# A helical minibinder on the surface of RecX

The binder covered a mostly helical patch of the regulatory protein RecX from Thermaceae. Phenylalanines and alanines formed a nonpolar center, bordered by glutamates, arginines and short loops.

Target sequence: MNVERWAQALKEEYPRGLLGEREALVSLLVGKGLSHAEAVEVARALEAQGYAHFLPGERPRWFFSSRSLDLKALMRALDQEFPEFVGEGDEEEEALAFLAARLGDREVAREVLEAMRAAGYVERAYSPELARDRLFFRFPEALRLLG

Starting minibinder, 94 residues: SEAAKELAKAIAKRIKATIRRLWRLMGDAGLENPEDHERAERVLEKLKAQLRRVKYELLSEEELREIERELEGYYEEAEELFEEFEEQIERKRQ

Predicted structure:
Amino acid sequence: MNVERWAQALKEEYPRGLLGEREALVSLLVGKGLSHAEAVEVARALEAQGYAHFLPGERPRWFFSSRSLDLKALMRALDQEFPEFVGEGDEEEEALAFLAARLGDREVAREVLEAMRAAGYVERAYSPELARDRLFFRFPEALRLLG
Amino acid sequence: SEAAKELAKAIAKRIKATIRRLWRLMGDAGLENPEDHERAERVLEKLKAQLRRVKYELLSEEELREIERELEGYYEEAEELFEEFEEQIERKRQ
Repeated sequence: MNVERWAQALKEEYPRGLLGEREALVSLLVGKGLSHAEAVEVARALEAQGYAHFLPGERPRWFFSSRSLDLKALMRALDQEFPEFVGEGDEEEEALAFLAARLGDREVAREVLEAMRAAGYVERAYSPELARDRLFFRFPEALRLLG
Repeated sequence: SEAAKELAKAIAKRIKATIRRLWRLMGDAGLENPEDHERAERVLEKLKAQLRRVKYELLSEEELREIERELEGYYEEAEELFEEFEEQIERKRQ
């Protein structure tokens, strides 16, 4: 079974992601009948080709995307660029537009935003500047977006 | 200085609105016309560069007025892209 077929199967079975530490993906693949060596190769290929994304934090998980993504590049952009342009309107819609412009696909952008929310990277908190609640992106240091 | 601060705020607000509209339209139109996306990315980079100047440099009112004049060309390019993306989006819905 090739990497793209594995990616589709995992996305269908785990639409909201696979909870667990980094090892959870290999363990899952072994449970599906692969040898440990095969599972390591498939997991590595899934991650290298941008179909499986490990999201560290308090509730770590694997996110399986419907297409190849450079998720770290997207999160880096949200961390560095998005704050300069936020706060004038609906922050969720603004974040969605920001991601969708880079991806060329609004549905994939929604998948990414939902994956980040599930991982706990999205926080709604009071903004004194706006005198209301707004969305903040909080990326854990373990992601190593900048170092 | 107070007049310059208010002008800078108005300039920044218009730049941000233009950027957000480009983002939304690029996402809705998709990547089927890569030349339009490349044009949009170039306009976005110019708009972002001017936004950073307006936000982080201590600019006189005269300098801000010069930025406004320069921005008019970028806004015209953005308007052309709005029309092109809106046509692409409308065709997809039909």

At the start, binder helix 1 laid Ile19, Trp23 and Met26 across this center, while helix 2 brought Lys48 and Leu51 against target Phe85. Binder Arg20, Asp28 and Arg52 formed salt bridges with target Glu94, Arg106 and Glu84, respectively.

All structures and outcomes were computed rather than measured, so the effects on binding remain predictions untested by experiment. Each mutant was built on and compared with the baseline, the best design up to that point.

## The central face of helix 1

W23K was strongly disfavored by the calculation. Binder Trp23 had rested against target Phe85, Ala97, Phe98 and Ala101, and with lysine there the binder could not be placed reliably. A flexible, charged side chain probably could not replace a broad aromatic ring on so nonpolar a surface.

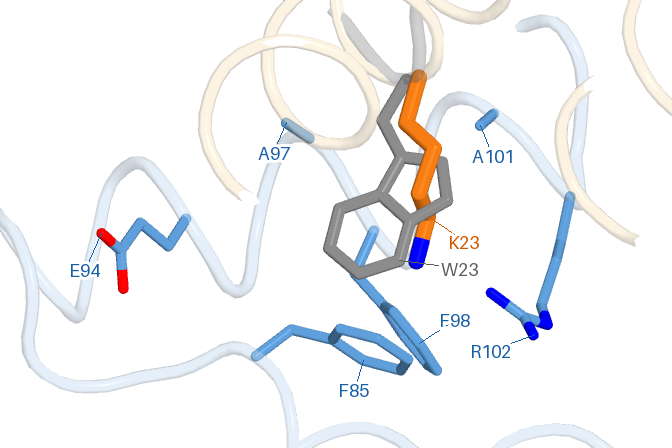
W23K laid onto the baseline pose near target Phe85, Ala97, Phe98 and Ala101, with the old side chain gray, the new one orange and target residues blue. Dashes in these pictures mark polar contacts in a single prediction; a bond that most other predictions lack is treated as absent in the text.

With W23K+M26F, predicted affinity decreased sharply. Binder Met26 had shared target Ala101 with Trp23, but the mutant had no dependable binding mode. A new aromatic ring one helical turn away did not compensate for the missing tryptophan, although the effect of M26F alone remained unknown.

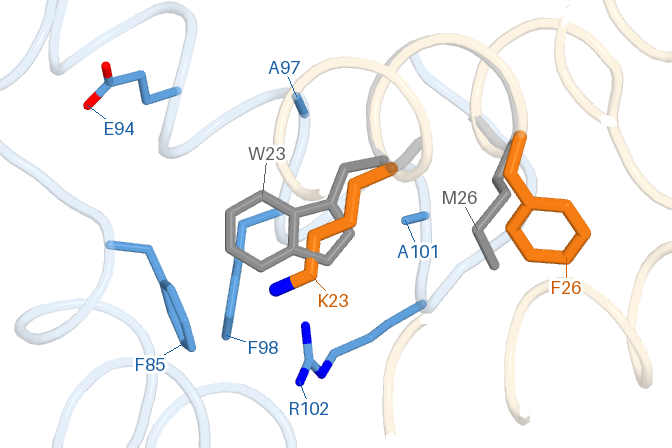
W23K+M26F laid onto the baseline pose near target Phe85, Phe98 and Ala101.

W23K+R24H was predicted to be very harmful. Binder Arg24 had only grazed target Ala97, and the mutant's placement was too uncertain to assign new contacts. Losing Trp23 seemed enough to account for the result, so little could be learned about position 24.

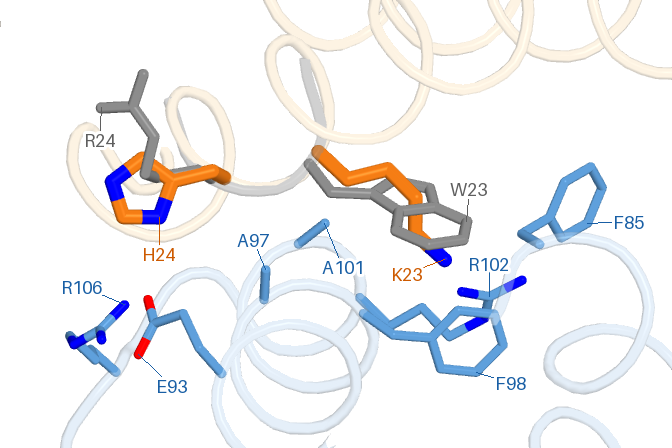
W23K+R24H laid onto the baseline pose near target Phe85, Glu93, Ala97 and Phe98.

## The flanks of the nonpolar patch

The calculation disfavored R52H+K55E. On binder helix 2, Arg52 had paired with target Glu84, which Lys55 lightly touched. No reliable complex emerged for the mutant. Removing two positive charges and adding a negative one beside a glutamate plausibly hurt, but the two effects could not be separated.

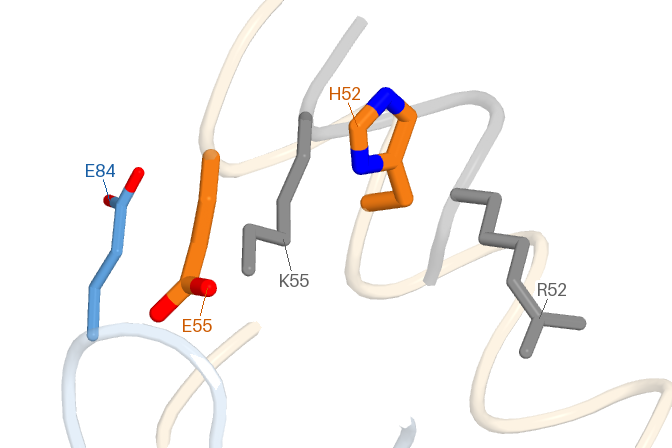
R52H+K55E beside target Glu84.

M26I caused a large decrease in predicted affinity. Binder Met26 had lain against target Ala101, whereas isoleucine left the binding mode unresolved. Both residues are hydrophobic, which suggested that shape mattered: isoleucine is shorter and branches near the backbone, so it may have lacked methionine's reach.

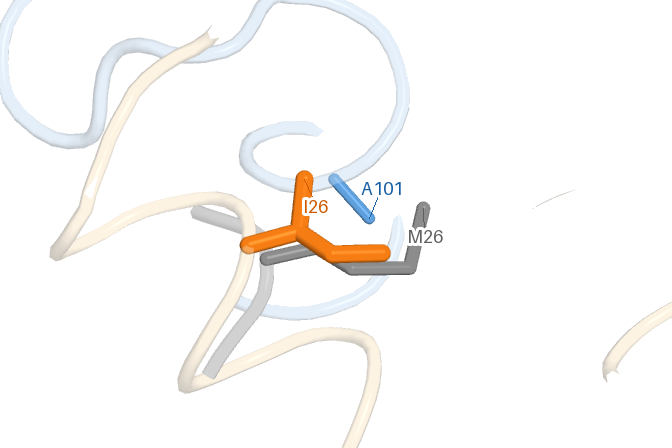
M26I beside target Ala101.

H37R was predicted to be helpful and entered the baseline. Binder His37, on helix 2, had scarcely reached target Ala101, but arginine formed a hydrogen bond to that residue's backbone. Carbonyl groups near the end of a helix often lack partners within it, and a long hydrogen bond donor probably suited this opening.

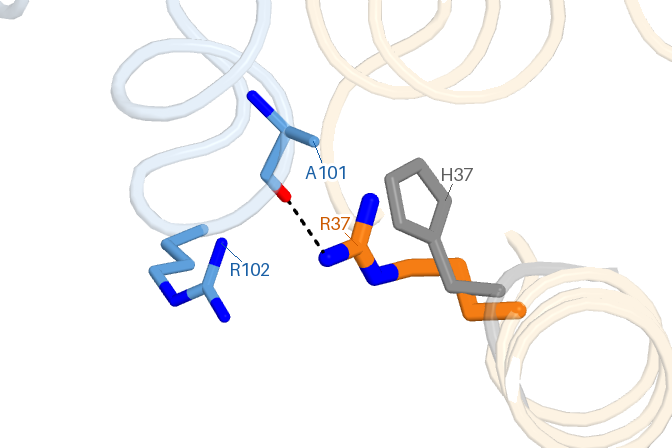
H37R near target Ala101 and Arg102.

## The target's loops and acidic rim

K16D+L31F was heavily disfavored. In the baseline, binder Lys16 had made a hydrogen bond to the backbone of target Val86; aspartate merely brushed target Phe85 and Gly87. Binder residue 31 lay against target Leu103 and Gly104 as either leucine or phenylalanine. The lost bond and a new negative charge near an acidic rim offered one explanation, but the bulkier ring could also have contributed.

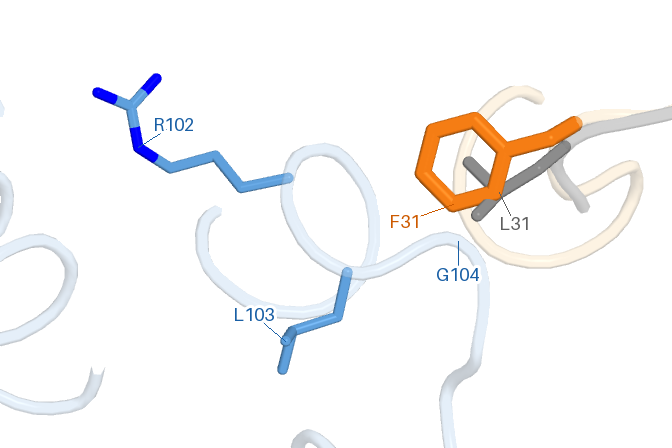
The L31F substitution near target Arg102, Leu103 and Gly104.

R52Q left predicted affinity about the same and was not carried forward. Glutamine gave up the salt bridge to target Glu84 and kept only a marginal contact. However, binder Lys55 took over the salt bridge, and binder Tyr56 leaned on Glu84 and formed a hydrogen bond with it. These neighbors apparently made up for the loss.

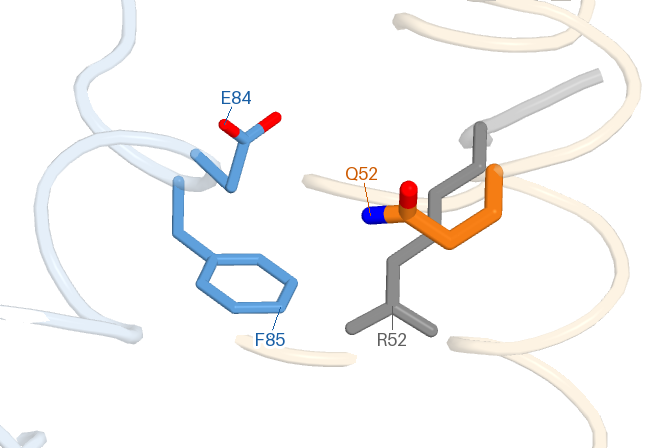
R52Q near target Glu84 and Phe85.

Predicted affinity increased with K16R+R39H, and both substitutions joined the baseline. Binder residue 16 exchanged its hydrogen bond to the backbone of target Val86 for packing against target Gly87. Binder residue 39 had no persistent target contact before or after. Arginine's flat end may have fitted well against the exposed glycine backbone, but neither substitution was tested alone.

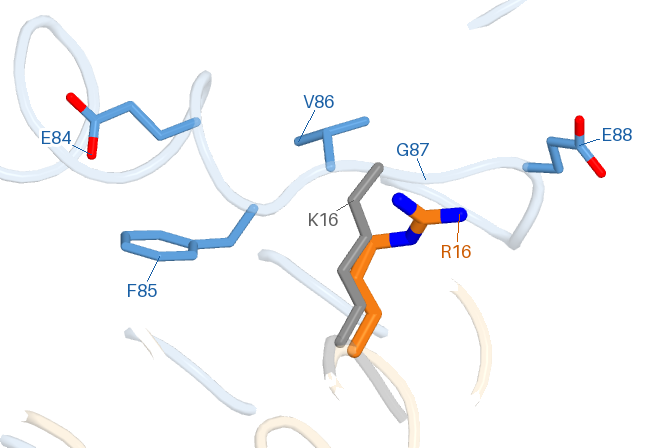
The K16R substitution near target Phe85, Val86, Gly87 and Glu88.

K48Q was predicted to do considerable harm. Binder Lys48 had rested on target Phe85, despite the nearby positive charge of target Arg102. Glutamine instead formed a hydrogen bond to target Glu81, and binder Arg16 lost its packing on target Gly87. Lysine's long hydrocarbon stem can cover an aromatic ring, and the lost packing seemed to outweigh both the new bond and any relief from repulsion.

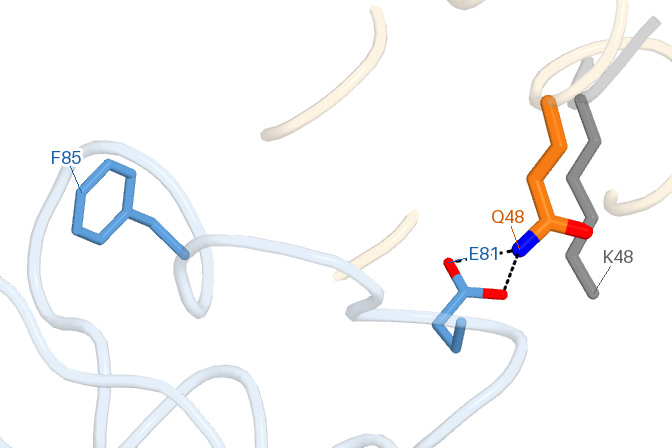
K48Q near target Glu81 and Phe85.

## Arginines in and around the interface

The reversion R37H was strongly disfavored. Histidine again made only glancing contact with target Ala101, giving up the hydrogen bond to its backbone. A bond between the backbones of binder Gly27 and target Asp105 also disappeared, suggesting that Arg37 helped seat the neighboring part of the binder.

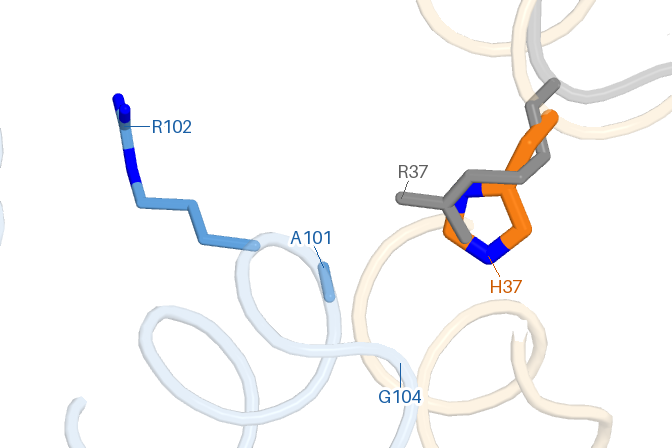
R37H near target Ala101, Arg102 and Gly104.

The calculation favored R20V, which was carried forward. Binder Arg20 had both packed against target Glu94 and formed a salt bridge with it; valine kept only the packing. These contacts did not explain the gain. An exposed salt bridge may have returned too little for the cost of ordering and partly dehydrating a long side chain.

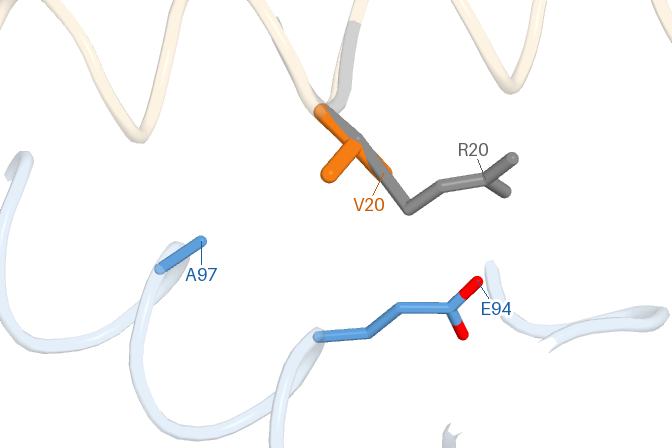
R20V near target Glu94 and Ala97.

R65E was predicted to be harmless but offered no clear gain, so the baseline kept arginine. Neither residue at this position on binder helix 3 made lasting contact with the target, which probably explained why even a charge reversal was tolerated.

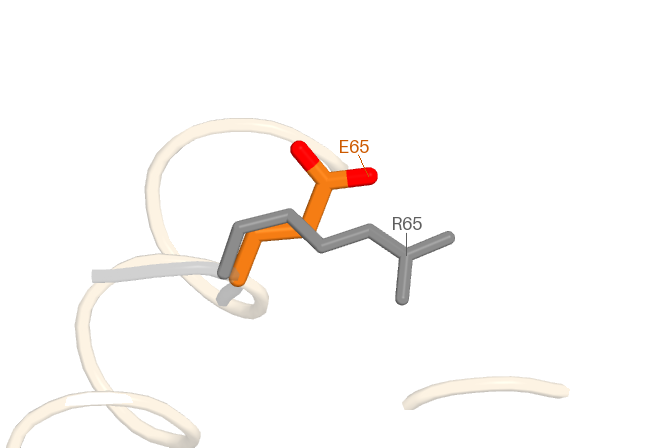
R65E, with no target residue close enough to be drawn.

With R16G+R37E, predicted affinity fell steeply. Binder Arg16 had covered target Phe85 and Gly87, while glycine only skimmed Phe85. Binder Glu37, whose carboxylate cannot donate a hydrogen bond, lost contact with target Ala101. Elsewhere, binder Gly27, Asp28 and Lys48 lost their interactions with target Asp105, Arg106 and Phe85, respectively, and binder Arg24 approached the like charge of Arg106. New packing of binder Val20 on Phe85 and a salt bridge from Lys48 to target Glu81 did not compensate. The interface appeared to have shifted, and neither substitution could be blamed alone.

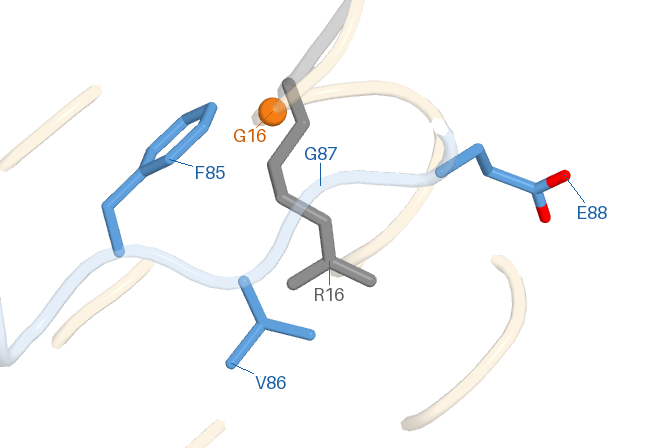
The R16G substitution near target Phe85, Val86, Gly87 and Glu88.

## The end of helix 1 and the adjoining loop

G27Y+L31F was predicted to be highly damaging. Binder Gly27 had come close enough to target Asp105 for their backbones to share a hydrogen bond, while binder Leu31 sat against target Leu103 and Gly104. The mutant gave no trustworthy arrangement on the target, perhaps because one or both rings crowded this close approach.

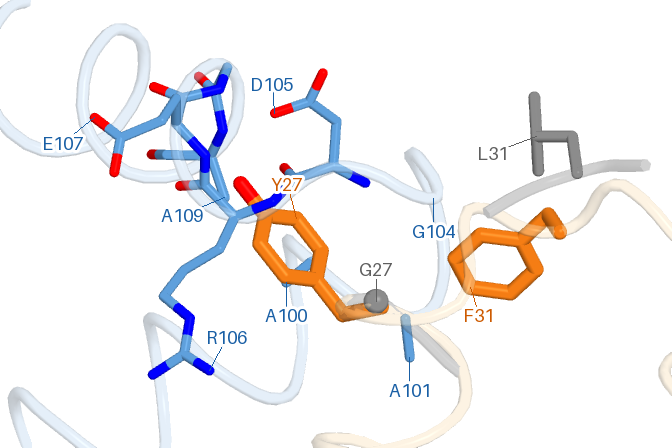
G27Y+L31F laid onto the baseline pose near target Ala101, Gly104, Asp105 and Arg106.

G27Y alone greatly decreased predicted affinity. Once more the binder could not be positioned with confidence, so the disruption did not require L31F. Glycine's lack of a side chain probably allowed the backbone bond to target Asp105, in a space too tight for tyrosine.

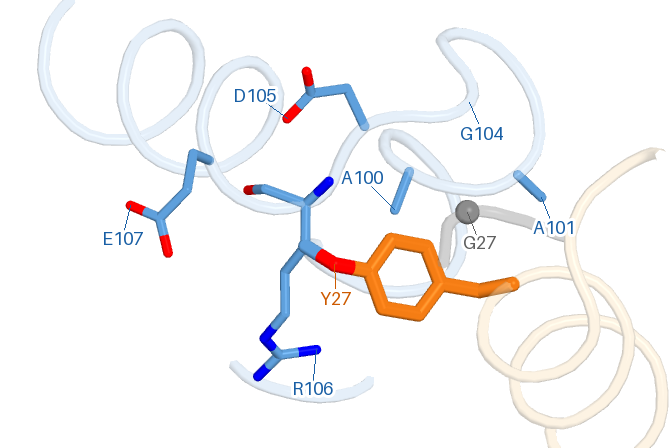
G27Y laid onto the baseline pose near target Ala100, Gly104, Asp105 and Arg106.

## The interface as a whole

The best design carried K16R+R20V+H37R+R39H. The calculation strongly favored it over the start, and its interface was predicted with confidence.

Final sequence: SEAAKELAKAIAKRIRATIVRLWRLMGDAGLENPEDREHAERVLEKLKAQLRRVKYELLSEEELREIERELEGYYEEAEELFEEFEEQIERKRQ

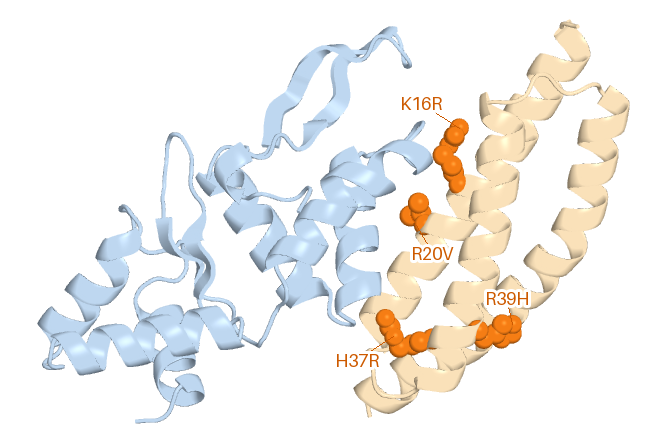
The whole final complex, with the target pale blue, the binder pale orange and side chains that differ from the start as orange spheres.

The predictions favored a binder that covered the target's nonpolar center with a large aromatic residue, Trp23, supported by the long, unbranched Met26. Binder Ile19, Leu51 and the stem of Lys48 surrounded target Phe85, although the first two were never varied. Near the end of the target helix bearing Ala101, the preferred binder had a long hydrogen bond donor, Arg37, and a minimal residue, Gly27, that let the backbones meet.

At the rim, the calculation preferred compact valine to arginine at binder position 20, and favored Arg16 when it came with His39. The best model also paired binder Arg24, Asp28 and Arg52 with the opposite charges of target Glu93, Arg106 and Glu84, though Arg52 was replaceable when its neighbors engaged Glu84.

The predictions argued against lysine at binder position 23, isoleucine at 26, a bulky ring at 27, and shorter polar residues at 37 or 48. Acidic residues at 16, 37 and 55 were also disfavored, but were tested only alongside other substitutions. Overall, the predictions favored close nonpolar packing and a snug fit to the target backbone more consistently than any single salt bridge.